A tryptophan sat in a loop of the target, with a phenylalanine and further tryptophans on the neighboring strands and acidic side chains close by. The target was a variant SH3 domain-containing protein from Xanthomonadales, possibly a single domain of it, and the binder was a helical minibinder of 94 residues. All structures and binding outcomes were predictions from modeling, and none was measured.

Target sequence: MMARLLRDYRRTYADPVRFASGERVTLGARDGEWPQFIWATDAGGRSGWVHERYLDTTTGTTASAVRDYSALELDANAGERVRLIEEAGGWYWVENECGAQGWLPARDLSMEQERGDA

Starting binder sequence: SLEEMLEMAKEMLELLEKAKAVEETDPELAEEYRDQFEEIMREFKQKYPEQAKKLEEKGALIAVPGLANFNIKIAIKRAKRTIKQLEKEIKENQ

Predicted complex (target, then binder):
């Protein structure tokens, strides 16, 4: 499925939390309002809120990653087309026409209807 | 500096309160205030990434879950927590 940027988007952090499947991460608290997100610290010491689907969230202070994950956001310009790959917690992991990938908020995307659906 | 961070946090709170004040009577204007808030928040995180991460972990500065799942009342409460935390740090470093 394809979408277009409604406005420019710029990544917030240059070095976000990331890990490979099977890596151990240190867990903090769940977000008080959005408990699907848990504070995670990767092996390199990078931290952030990570959607629980990427973690084996047993009750404890550590977890194994169940999938490769990066919190990298995609820099993008208004009107730019992206391919939607996965949705988590109001964000889409996308790929632009140059092959670069990253997260964009669903709020900033306009879905191109009937493209690829037929 | 902590003083610049505090000024940015106060500006963020002001924009959120303006958005809330008009959200039912002028939703287009409320969205403009929200957009301005988000721009300042991004600037804060880019300029002060380590302080921003500390605030995010404490449930103060809005992070990934709250940006995508925006709730104005929660955002205002979190902006007030950010201000309180920064004021505490300024006192402790004086």

In the starting model, the binder's helix 2 offered acidic side chains to target R107, and helix 3 lay against target Y13 and W39. Helix 4 met the aromatic group of target W34, F37, W49 and W91, while helix 5 formed salt bridges with target D31 and E33. Every mutant was made from the best design so far, the incumbent, and compared with it. Mutations always refer to the binder.

The first mutant was R34Y, in helix 2. The binder's arginine had rested against target R107, bringing two positive charges together. When the mutation was introduced, predicted binding declined sharply. The tyrosine still touched R107, but farther away helix 4 lost contacts with target W34 and W91. Relieving the apparent repulsion may have cost packing elsewhere, and the starting design stayed.

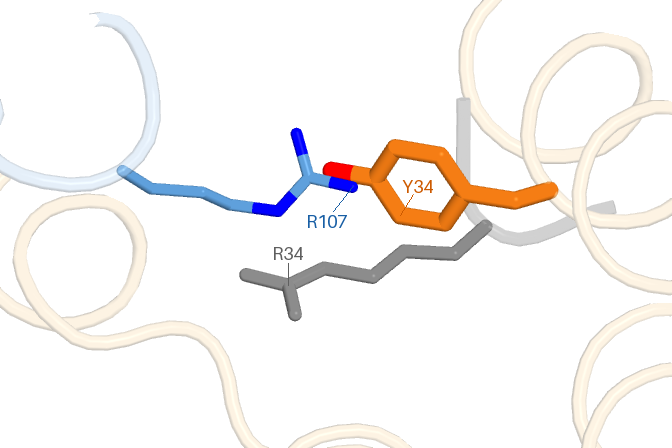
R34Y beside target R107, with the old side chain gray, the new one orange and target residues blue. The close-ups each come from a single predicted structure, whose polar contacts are dashed; some don't hold up in repeat predictions, and the text doesn't count them.

Next came R42F, K53Y and G66S. Binder R42 had hydrogen-bonded to the backbone of target R10, K53 had lain on target Y13, W39 and S47, and G66 had grazed target W34. The predicted outcome was a large loss of affinity. The phenylalanine met target T12 but could not supply the hydrogen bond, the tyrosine kept only Y13, and the serine found no stable partner. Neighboring binder residues also left Y13, so a looser hold on that ring was a plausible cause.

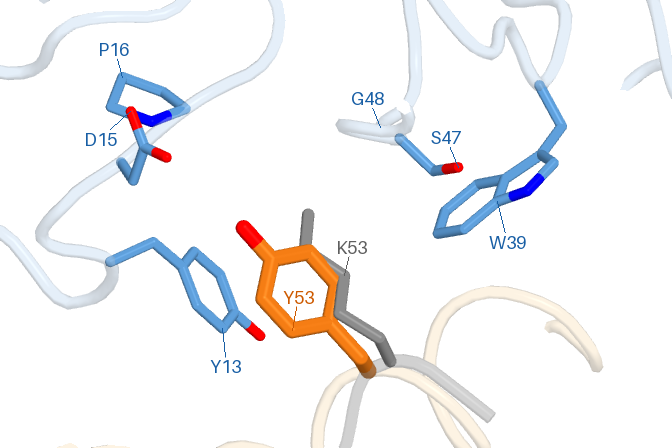
K53Y with target Y13, W39 and S47.

G66F changed only that glycine in helix 4, which had just brushed target W34. The binder was now predicted to bind more readily. The new ring packed against target D31, W34, F37 and W49, and binder R78 also reached W34. Glycine has no side chain, so the phenylalanine probably filled vacant space among the aromatic rings, outweighing the loss of binder V64's backbone hydrogen bond to target W91. This mutant became the incumbent.

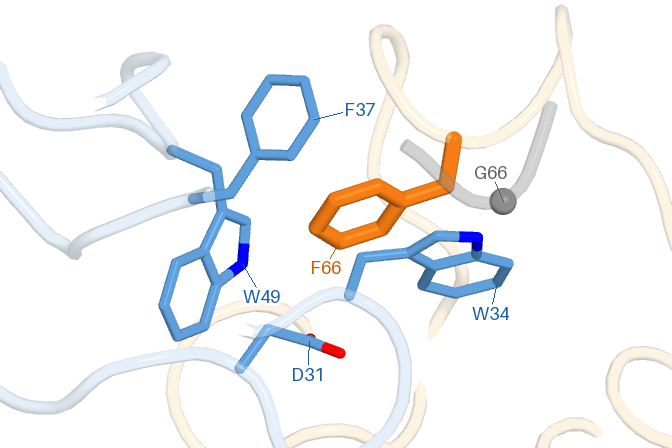
G66F with target D31, W34, F37 and W49.

D35T, R42H and E56K were then combined. Binder D35 had paired with target R107, R42 had bonded to the target's R10 backbone, and E56 had hydrogen-bonded to target Y13 and W49. As a result of these mutations, predicted affinity fell steeply. The mutant could not be placed reliably on the target. Removing a salt bridge, shortening a hydrogen-bond donor and reversing a charge could each have contributed.

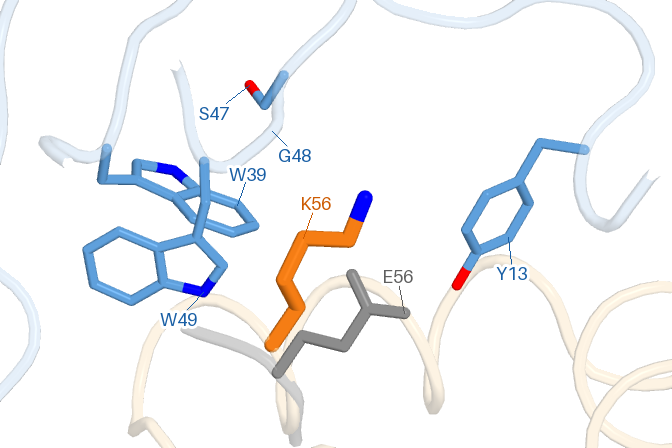
E56K, overlaid on the incumbent's pose, with target Y13, W39 and W49.

F70A trimmed a loop residue after helix 4 that had made no lasting contact with the target. With it introduced, modeled binding declined greatly. The alanine did touch target W34, so the contacts left the loss unexplained. The phenylalanine may have supported the binder's own local structure.

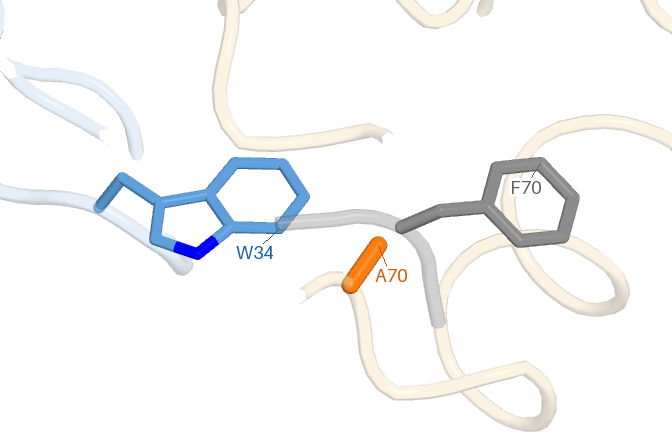
F70A with target W34.

R78L altered a helix 5 arginine that had bridged to target D31 and E33 and leaned on W34. A large loss of affinity was predicted, and no dependable complex emerged. Leucine is shorter and uncharged, so this lone mutation suggested that the acidic edge of the site needed a positive partner.

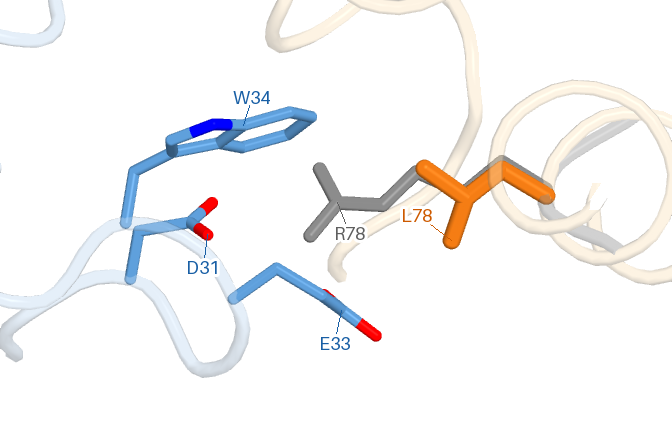
R78L, overlaid on the incumbent's pose, with target D31, E33 and W34.

The next mutant carried A21E, V64A, P65K and N69K. Binder A21 had been clear of the target. In helix 4, V64 had touched target T12, E73 and W91, P65 had touched target F37 and W91, and N69 had bonded to the backbone of target G89. The binder was now expected to bind far less readily, and its placement was uncertain. Helix 4 may have lost too much packing at once, but no mutation could be singled out.

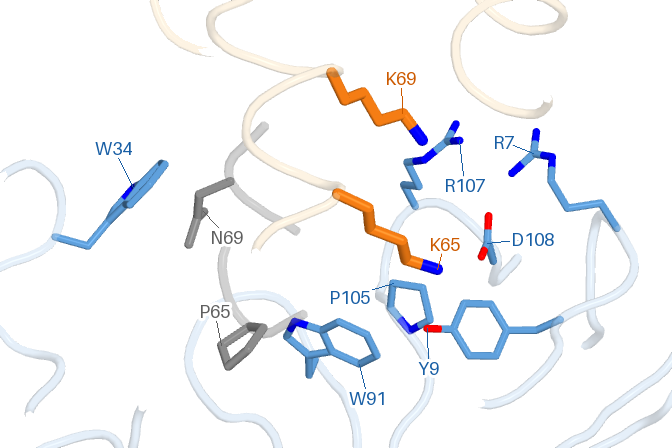
P65K and N69K, overlaid on the incumbent's pose, with target W34, W91 and P105.

R42K, A52L, E57R and F66E followed. Binder R42 had held the target's R10 backbone, A52 had skimmed target Y13, E57 had rested on target W39, and F66 had occupied the aromatic cluster. As a result, computed affinity dropped sharply, leaving no trustworthy pose. A carboxylate among aromatic rings and beside target D31 was a likely liability, though it was not tested alone.

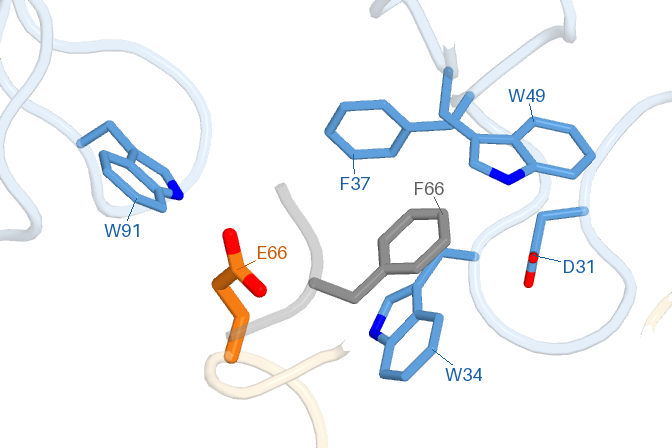
F66E, overlaid on the incumbent's pose, with target D31, W34, F37 and W49.

Another mutant combined R42E, A63W, A68F and N69Y. Binder R42 and N69 had bonded to the target backbone, while A63 had touched target W49 and A68 had touched target G90 and W91. When these mutations were introduced, predicted binding declined severely, and the model settled on no clear arrangement. Large rings may have crowded places that suited small residues, and glutamate could not donate arginine's hydrogen bond.

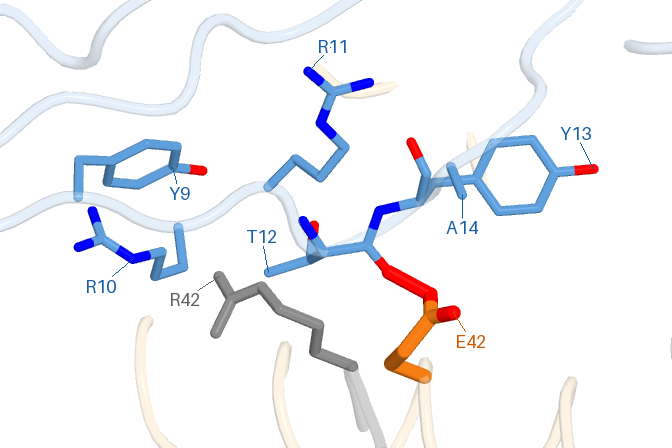
R42E with target Y9, R10, R11 and T12.

R34Q, D35P and P49S came next. Binder R34 and D35 had both faced target R107, and P49 had lightly touched target Y13. The prediction was a large loss of affinity, with the binding mode unresolved. Proline at position 35 removed a salt-bridge partner and, lacking a backbone amide hydrogen, may also have distorted helix 2.

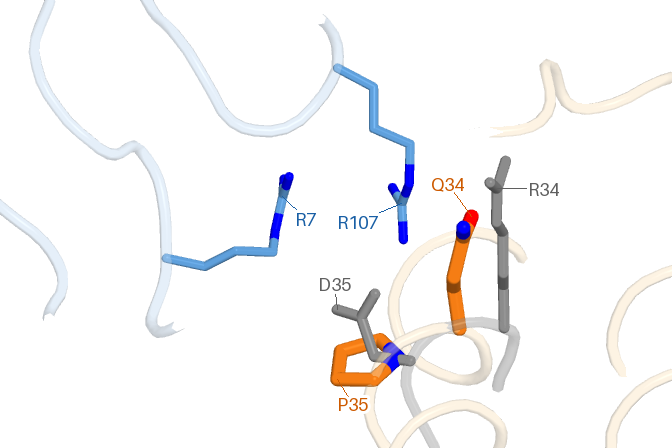
R34Q and D35P, overlaid on the incumbent's pose, with target R7 and R107.

F66L, L67W, N69D and N71S changed helix 4 and the following loop. Binder F66 had sat in the aromatic cluster and N69 had bonded to target G89, whereas L67 and N71 had no regular partners. The binder was now predicted to bind much less readily and could not be positioned with confidence. Leucine may have filled the cluster less well than a flat ring, although the other mutations clouded that reading.

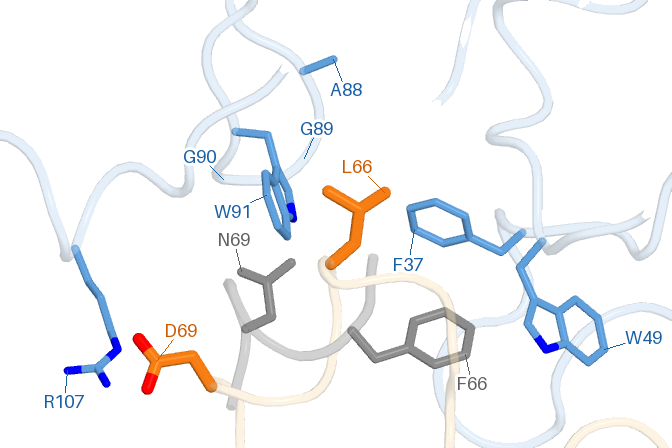
F66L and N69D, overlaid on the incumbent's pose, with target F37, W49, G89 and W91.

E38W, F66V and A68W replaced the binder's E38, a salt-bridge partner of target R107, its F66 in the cluster, and its A68 against target G90 and W91. As a result, predicted affinity decreased greatly. The tryptophan at 38 touched R107 without pairing with its charge, and the one at 68 met target F37, H51 and G89. The valine reached only target W34. Added bulk elsewhere apparently did not repay the lost charge pairing and packing.

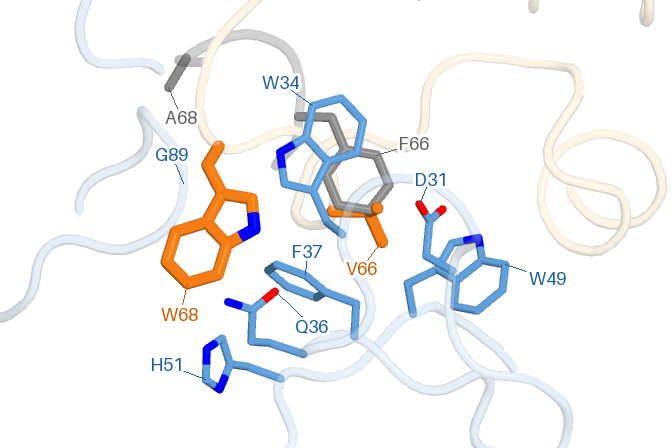
A68W and F66V, with the incumbent overlaid on the mutant's pose, beside target W34, F37, W49 and H51.

F66E was then paired with K77R and R78L. Besides the ring in the cluster, these changed the helix 5 residues that had bridged to target E33 and, for R78, D31. With them introduced, modeled binding declined steeply, and no credible pose was found. R78L alone had already produced a large predicted loss, so little could be learned about the others.

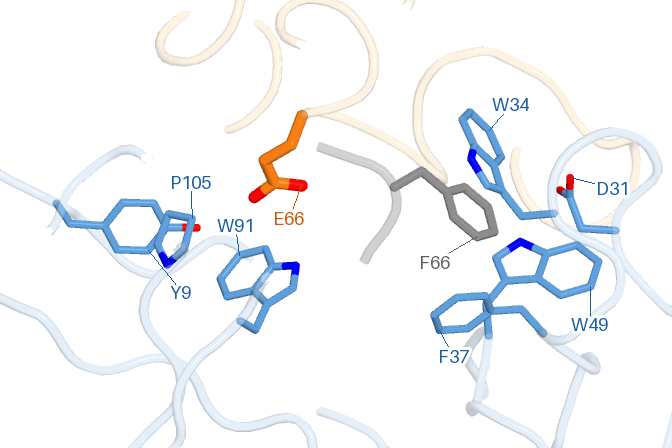
F66E, overlaid on the incumbent's pose, with target D31, W34, F37 and W49.

Q46A, E57K, V64P and F66R were tried together. Binder Q46 had bonded to the backbone of target R11, E57 had touched target W39, V64 had touched target T12, E73 and W91, and F66 had filled the cluster. The predicted outcome was a large loss of affinity. The binder shifted, with the arginine forming a salt bridge to target E73 and the proline taking over target W34, F37 and W49. The lysine kept W39, but the alanine lost the hydrogen bond. The new contacts seemed a poor exchange for the old.

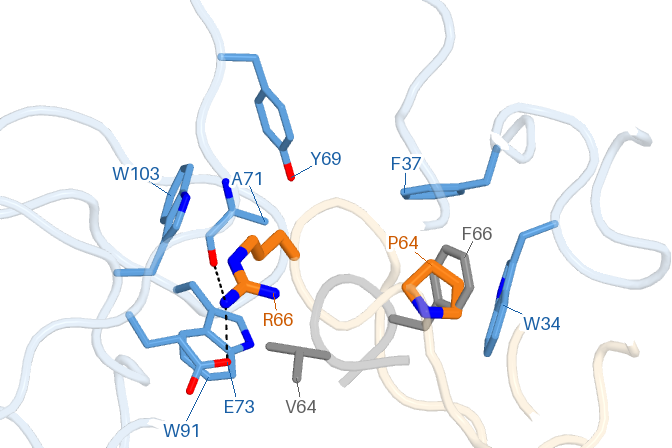
F66R and V64P, with the incumbent overlaid on the mutant's pose, beside target W34, F37, E73 and W91.

The following mutant carried Q46R, P65Q and N69K. Binder Q46 and N69 had bonded to the backbone of target R11 and G89, respectively, and P65 had touched target F37 and W91. The binder was now predicted to bind more readily. The arginine bonded to the backbone of both target R10 and R11, the glutamine bonded to that of target W49, and the lysine only grazed target W34. Binder R42 switched its bonding to target Y9 and E73. This richer polar network may have supplied the gain, though the credit could not be divided. The mutant became the incumbent.

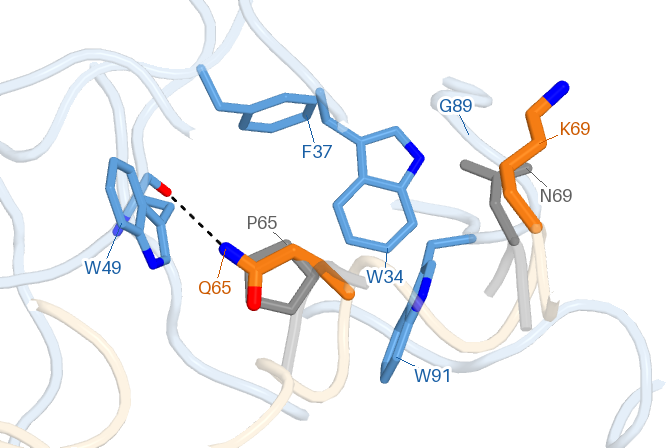
P65Q and N69K with target W34, F37, W49, G89 and W91.

A52M enlarged a helix 3 alanine that now lay against target Y13. As a result, predicted affinity fell sharply, and the pose became unreliable. There was probably room for little more than a methyl group, a reading that also fitted the earlier mutant containing A52L.

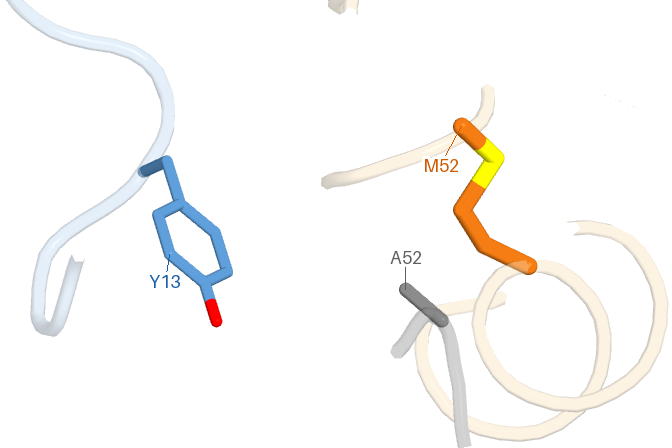
A52M with target Y13.

K45A, I62L, V64P and F70A were applied next. Binder K45 had touched target T12 and Y13, V64 had touched target T12 and W91, and I62 and F70 had made no persistent target contact. When the set was introduced, predicted binding improved. The alanine at 45 kept Y13, and the proline added Y13 to the valine's contacts. Binder L62, A70 and K69 all settled against target W34, although R78 left it and R42 lost its salt bridge to target E73. Closer packing around W34 was a plausible reason. F70A alone and V64P in other company had fared badly, so their value seemed to depend on their neighbors. This mutant became the incumbent.

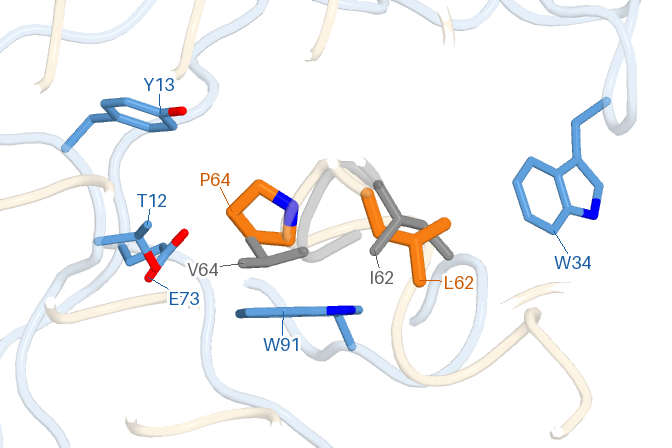
V64P and I62L with target T12, Y13, W34 and W91.

That design was the best overall, with a confidently modeled interface and predicted binding far better than at the start. It carried K45A, Q46R, I62L, V64P, P65Q, G66F, N69K and F70A.

Final binder sequence: SLEEMLEMAKEMLELLEKAKAVEETDPELAEEYRDQFEEIMREFARKYPEQAKKLEEKGALLAPQFLAKANIKIAIKRAKRTIKQLEKEIKENQ

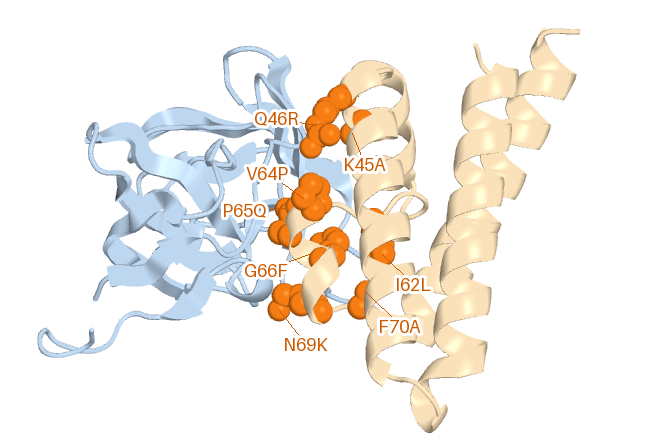
The final complex, with the target pale blue, the binder pale orange and side chains that differ from the start as orange spheres.

For this target, the predictions favored an aromatic core with complementary charges around it. The clearest evidence came from single mutations: phenylalanine at binder position 66 against target W34, F37 and W49, arginine at 78 against target D31 and E33, and a small residue at 52 against target Y13. Mutations tested in groups supported further packing around W34 from binder positions 62, 69 and 70, proline at 64, and backbone hydrogen bonds from arginine at 46 and glutamine at 65. The best model also kept the binder's acidic E31, D35 and E38 facing target R107, its R42 and E56 bonded to target Y9 and Y13, respectively, and its K77 paired with target E33.

The predictions disfavored bulk at binder position 52, loss of the charge at 78, and tyrosine at 34 despite the like charges there. Mutants that gave up the phenylalanine at 66, replaced the arginine at 42, removed an acid facing target R107 or put a large ring at 68 also fared poorly, though always alongside other mutations.